# Tuning a nanobody against a polymerase beta nucleotidyltransferase domain-containing protein

Target sequence: MLFSVEEIKKRVKPVAEKYEIPVVYIFGSYARNEATNESDIDFLVETKGMPESNYWVLYGEFFEELKEAMDHDIDLVEMEALTEQHLTNYQKQFLEKMMEERIKVFEK

Starting nanobody, numbered sequentially along its chain: QVQLQESGGGLVQPGGSLRLSCAASGFTFSDYDMSWVRQAPGEGREWVSTIYRIAGFTYYADSVEGRFTIARDNVKNTLYLLMDSLKSDDTAVYYCARMARKPTVPGGFYWGQGTQVTVSS

All structures and binding effects described here are computed predictions; none comes from an experiment.

## G56->K and F109->Y

What happens with G56->K in the binder's CDR2 loop and F109->Y in CDR3?

Prediction: Modelled affinity falls sharply, so the starting design remains the running best. K56 keeps the backbone hydrogen bond to target Q91. F109 lies against target W56, Y59 and G60, whereas tyrosine retains only W56. Its added hydroxyl may fit poorly, though the lysine could also contribute.

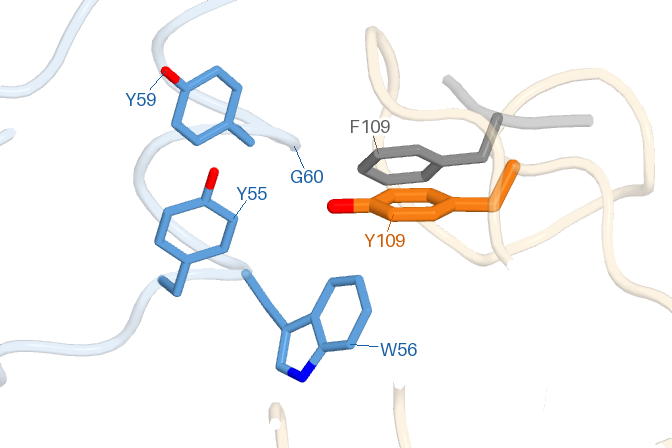
F109->Y beside target Y55, W56, Y59 and G60, with the old side chain gray, the new one orange and the target blue. The close-ups each come from a single predicted structure, whose polar contacts are dashed; the text counts only contacts that most of the models share.

## T50->W

How does the CDR2 mutation T50->W fare?

Prediction: This variant is far inferior by the score. Threonine only grazes target Y55, while tryptophan reaches target Y59. Elsewhere, binder A55 gains target Y90 and binder P103 loses target E68. These contacts do not explain so large a drop, but the bulky ring may crowd the interface.

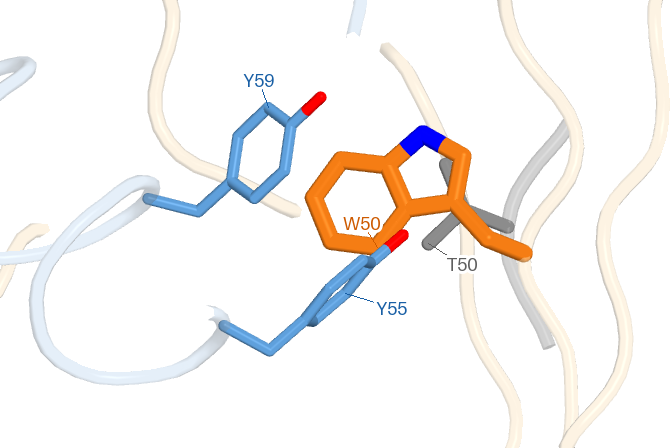
T50->W with target Y55 and Y59.

## D33->Y and F57->V

What does D33->Y in CDR1 do alongside F57->V in CDR2?

Prediction: Computed affinity falls steeply, and the variant has no reliable pose. Replacing D33 removes a negative charge near target D75, which seems harmless. However, F57 nestles among target L82, L87, Q91 and F94, a largely hydrophobic patch that valine is probably too short to cover. Either mutation could be responsible.

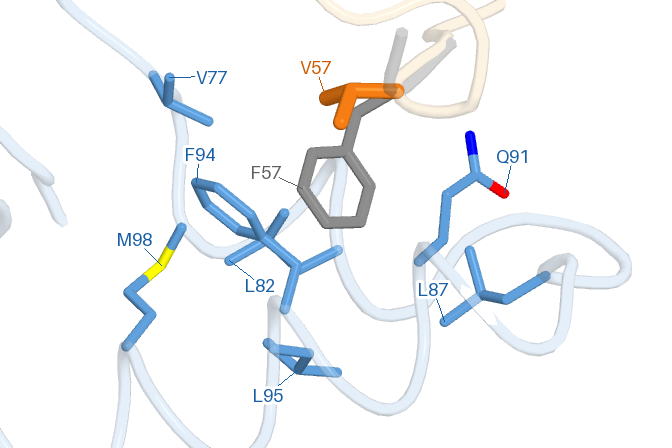
F57->V overlaid on the earlier pose, among target L82, L87, Q91 and F94.

## I54->E

What is the effect of I54->E in CDR2?

Prediction: Expected affinity falls a long way, and the binder cannot be placed with confidence. I54 touches target F27, V77, F94 and D75. Glutamate would put a negative charge among three hydrophobic residues and beside an acid, a likely double penalty.

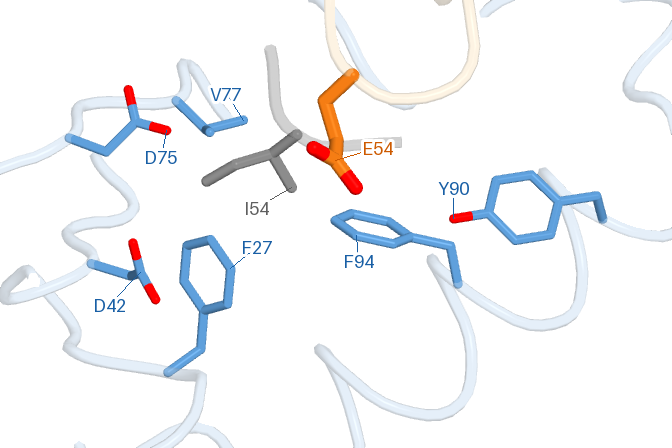
I54->E near target F27, D75, V77 and F94.

## P103->K

How does P103->K in CDR3 compare?

Prediction: Modelled affinity rises, making this the running best. Proline rests against target E68. Lysine instead lies along target D71 and H72, forms a salt bridge with D71 and makes a backbone hydrogen bond to target D73. A positive charge and a freer backbone plausibly suit this acidic loop, even as binder I54 loses contact with target V77.

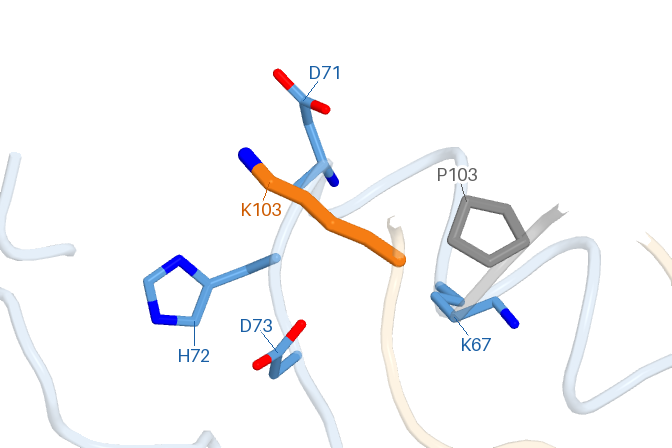
P103->K near target D71, H72 and D73, with the old binder overlaid on the new pose.

## R53->N and F57->S

With K103 carried forward, what follows from R53->N and F57->S in CDR2?

Prediction: The pair is far inferior by the score and yields no trustworthy pose. Neutral asparagine cannot reproduce the salt bridges from R53 to target D40 and D75. Small, polar serine likewise seems a poor substitute for the ring against target L82, L87 and F94.

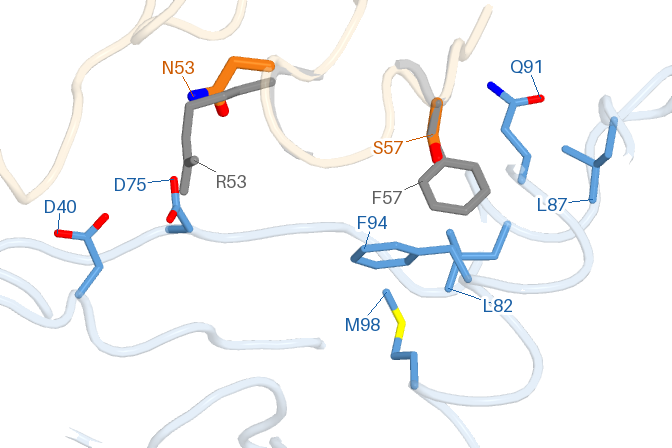
R53->N and F57->S overlaid on the earlier pose, with target D40, D75, L82 and F94.

## R53->L

What about R53->L alone?

Prediction: Computed affinity falls. The salt bridges to target D40 and D75 disappear, and leucine finds no lasting contact in exchange. As the only mutation here, it gives direct evidence that arginine matters, most likely through its charge and reach.

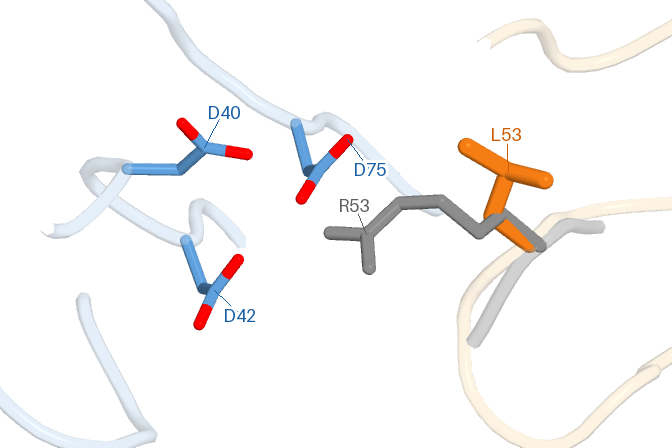
R53->L facing target D40, D42 and D75.

## T50->F, Y52->H and I54->M

How does CDR2 respond to T50->F, Y52->H and I54->M together?

Prediction: By the score, the variant is greatly inferior, and its pose is uncertain. In the running best, Y52 hydrogen-bonds to target Y59 and touches target V77 and A81, while I54 meets target F27, D75 and F94. Shorter histidine and unbranched methionine may disturb that fit. F50 also adds bulk where threonine skims target Y55, so the cause stays unresolved.

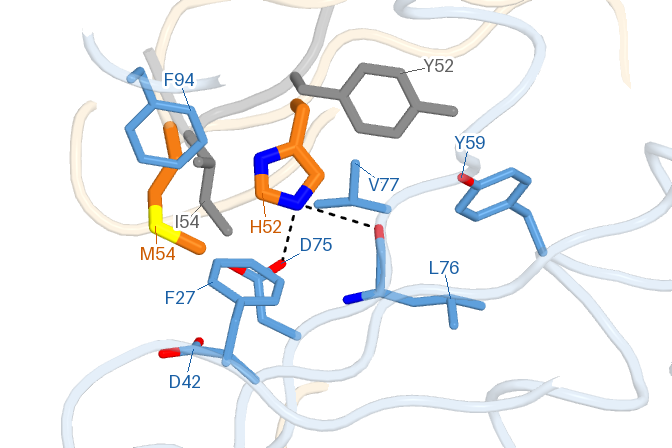
Y52->H and I54->M among target F27, Y59, V77 and F94.

## D33->W and Y52->I

Where do D33->W and Y52->I lead?

Prediction: Expected affinity falls heavily. D33 hardly reaches target L76, whereas tryptophan contacts target Y59, F63 and L76. I52 keeps target V77 but gives up A81 and the hydrogen bond to target Y59. Binder S35 and R45 also lose their hydrogen bonds to target Y55 and W56, respectively. The added packing apparently cannot cover these losses.

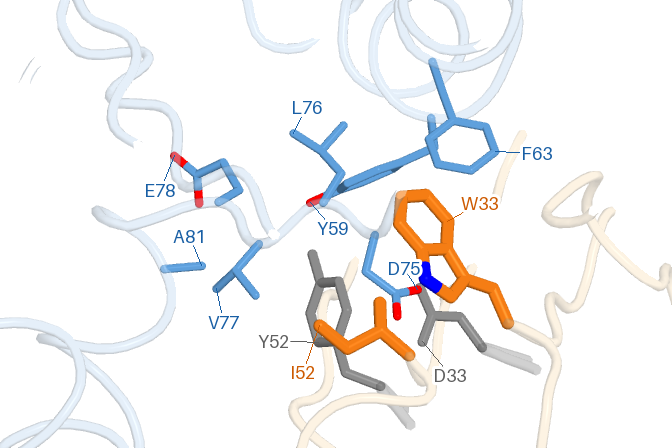
D33->W and Y52->I with target Y59, F63, L76 and V77.

## T58->Y and F109->T

What comes of pairing T58->Y in CDR2 with F109->T?

Prediction: The result is far inferior by the score. T58 only brushes target A81 and E84, while tyrosine gains packing and a backbone hydrogen bond with target Q85. T109, however, holds none of phenylalanine's contacts with target Y55, W56 and Y59. Uncovering that aromatic patch is the likelier cause, although it is not tested alone.

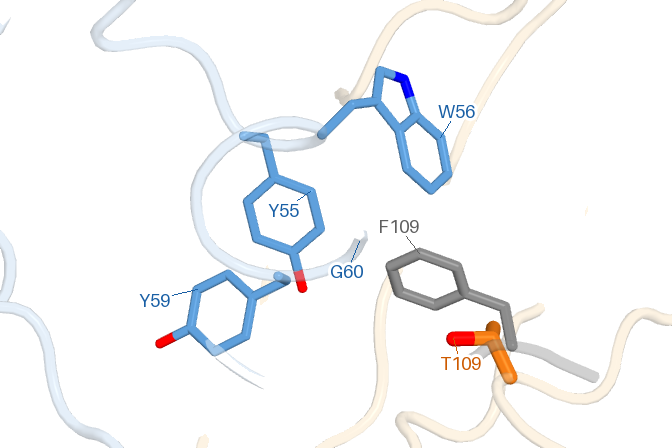
F109->T opposite target Y55, W56, Y59 and G60.

## G56->R and K103->Y

How do G56->R and K103->Y perform?

Prediction: Modelled affinity falls. R56 preserves the backbone hydrogen bond to target Q91. Y103 keeps lysine's neighbours and adds target K67 and E68, but the salt bridge to target D71 becomes an ordinary hydrogen bond. Charge may matter more than packing here, or position 56 may need glycine's flexibility.

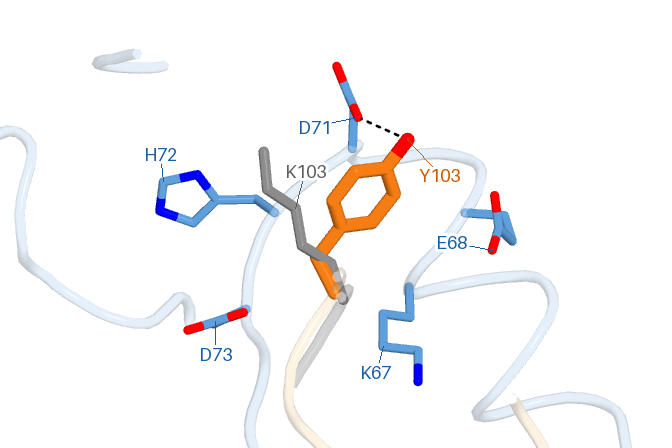
K103->Y beside target K67, E68, D71, H72 and D73.

## F29->L and V105->E

What changes with F29->L in CDR1 and V105->E in CDR3?

Prediction: Computed affinity rises, and both mutations join K103 in the running best. The contacts offer no clear explanation. Neither residue at 29 steadily touches the target, and both residues at 105 merely graze target K67. Attraction to that lysine or a shift in loop shape is possible.

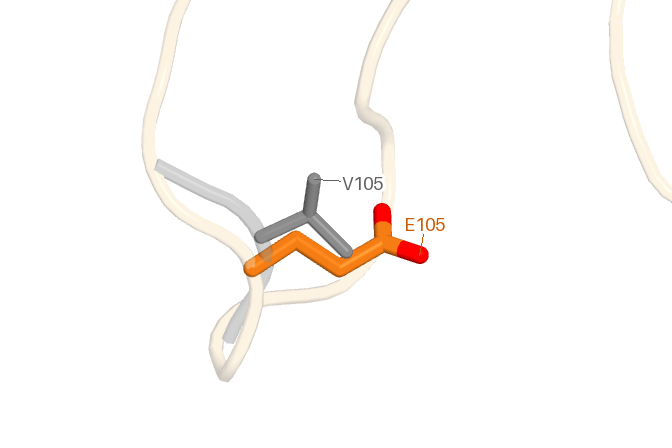
V105->E, with no target residue close enough to draw.

## F109->H

What does F109->H do on its own?

Prediction: Expected affinity holds about level, and the running best keeps F109. Histidine gives up target W56 and G60, stays against target Y55 and Y59, and adds a hydrogen bond to Y55. The new bond may offset the reduced packing.

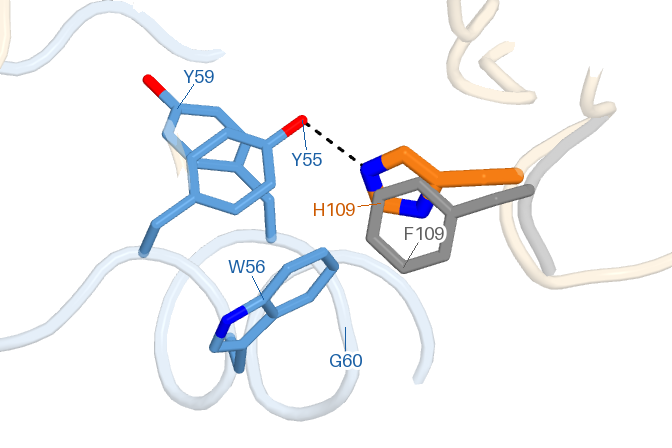
F109->H near target Y55, W56, Y59 and G60.

## Y59->R and R101->I

How does the binder fare with Y59->R in CDR2 and R101->I in CDR3?

Prediction: There is a large fall in modelled affinity. Binder R59 retains tyrosine's contacts with target E78, E80 and A81 and adds a salt bridge to E78. I101 still touches target F63, but loses arginine's salt bridges to target D40 and D75 and its backbone pairing with target I74. Those losses probably outweigh the new bridge.

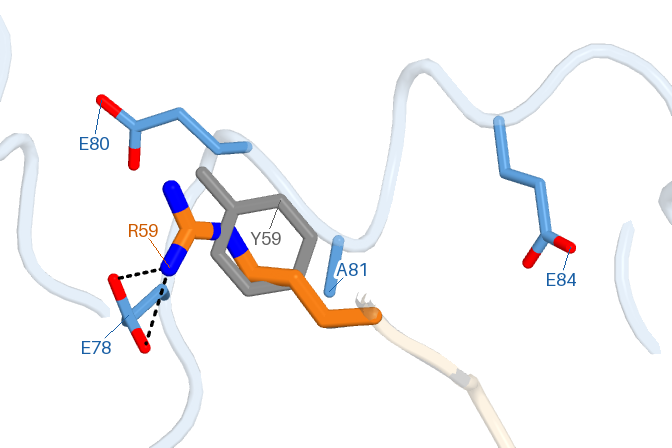
Binder Y59->R beside target E78, E80, A81 and E84.

## F109->L

What if the only mutation is F109->L?

Prediction: The variant roughly ties by the score, so F109 stays. Leucine holds target Y55 and W56 while releasing target Y59 and G60. Together with the histidine result, this suggests that partial coverage of the patch can suffice, even without a ring.

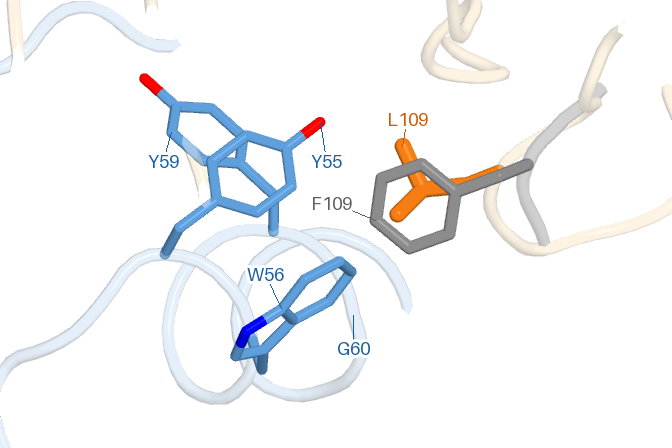
F109->L against target Y55, W56, Y59 and G60.

## F57->S, R101->M and K103->H

What results from combining F57->S, R101->M and K103->H?

Prediction: Computed affinity falls sharply, with no dependable pose. The variant removes the ring that covers target L82, L87 and F94, the charge that pairs with target D40 and D75, and the lysine beside target D71 and H72. Each loss could contribute, and their shares cannot be separated.

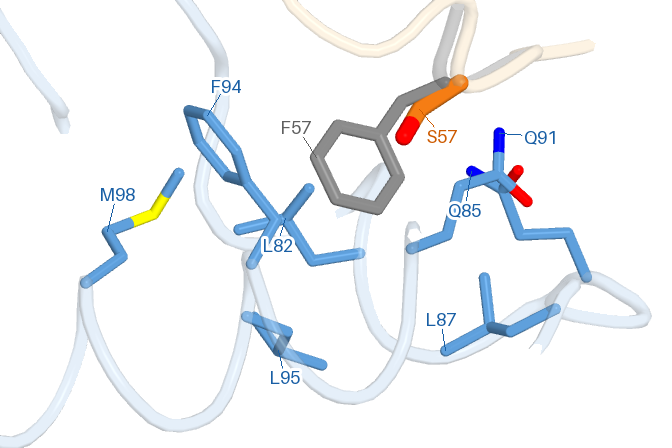
F57->S overlaid on the earlier pose, near target L82, L87, Q91 and F94.

## T58->W, R101->D and F109->M

Where does a variant with T58->W, R101->D and F109->M land?

Prediction: It is much inferior by the score. W58 trades threonine's hydrogen bonds to target Q85 for contacts with target E84, H86 and Q91. M109 keeps only target W56 from the aromatic patch. D101 loses the salt bridges to target D40 and D75 and the backbone bond to target I74, and its reversed charge is probably repelled.

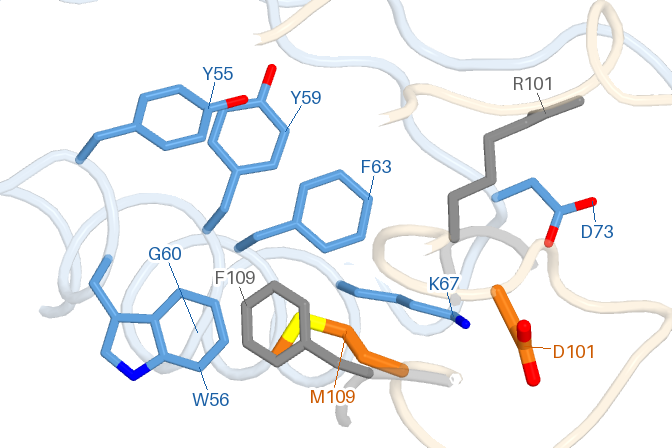
R101->D and F109->M with target W56, Y59, F63, K67 and D73.

## D33->T, M99->L and P106->S

What happens when D33->T accompanies M99->L and P106->S in CDR3?

Prediction: Expected affinity rises, and all three mutations enter the running best. T33 removes a like charge near target D75. L99 keeps methionine's contacts with target Y59 and F63, and neither residue at 106 steadily touches the target.

Nearby, binder A100 gains a backbone hydrogen bond to target K67, and binder K102 a salt bridge to target D73, though binder R101 now touches target D75 without a salt bridge. Reduced repulsion and a resettled loop are both plausible, but no single mutation can take the credit.

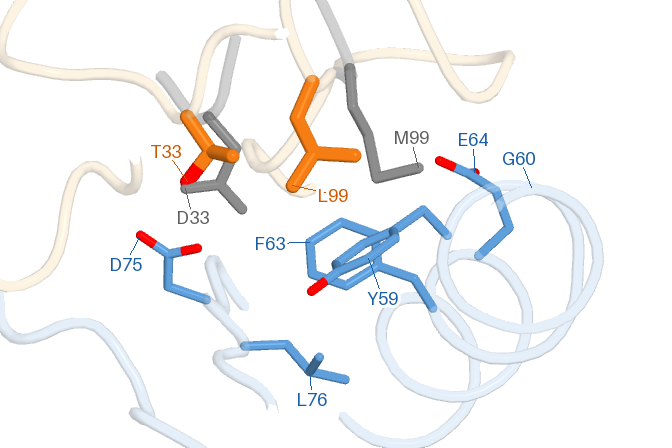
M99->L and D33->T near target Y59, F63, D75 and L76.

## The overall best: F29->L, D33->T, M99->L, P103->K, V105->E and P106->S

This design has a confidently modelled interface and a predicted affinity far above that of the start.

Final sequence: QVQLQESGGGLVQPGGSLRLSCAASGFTLSDYTMSWVRQAPGEGREWVSTIYRIAGFTYYADSVEGRFTIARDNVKNTLYLLMDSLKSDDTAVYYCARLARKKTESGGFYWGQGTQVTVSS

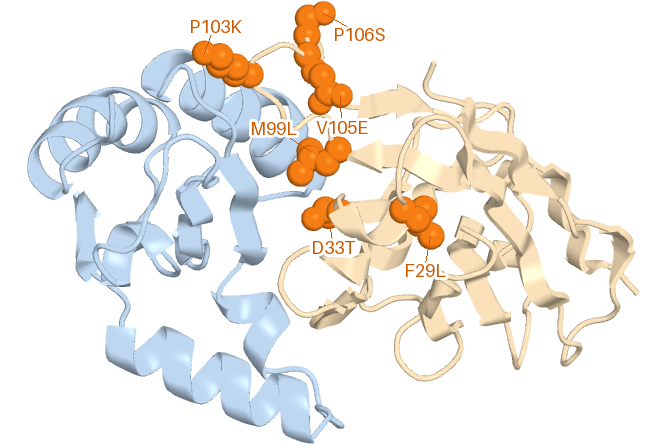
The final complex, with the target pale blue, the binder pale orange and side chains that differ from the start as orange spheres.

## What this target wants from a binder

The predictions favor positive charge facing the target's acids. Binder R53 and R101 address the cluster of target D40, D42 and D75, while K102 and K103 meet the target loop from D71 to D73. Single mutations support R53 and K103; the case for R101, and for a small neutral residue at 33, rests on combined changes.

They also favor hydrophobic side chains in CDR2: I54 against target F27 and F94, and F57 against target L82, L87 and F94. Binder Y52 supplies both packing and a hydrogen bond to target Y59, and the backbone at A55 and G56 bonds to target Q91.

The target's aromatic helix face, made of Y55, W56, Y59 and F63, is covered by binder S35, V37, R45, W47, L99, F109 and W111. Position 109 has some latitude, with phenylalanine, histidine and leucine scoring alike.

The clearest things to avoid are an acid at 54, tryptophan at 50 and loss of the arginine at 53. Variants that shrink F57 or replace Y52, G56 or R101 also score poorly, though always alongside other mutations. Throughout, extra contacts do little for predicted affinity when established salt bridges or hydrophobic packing are lost.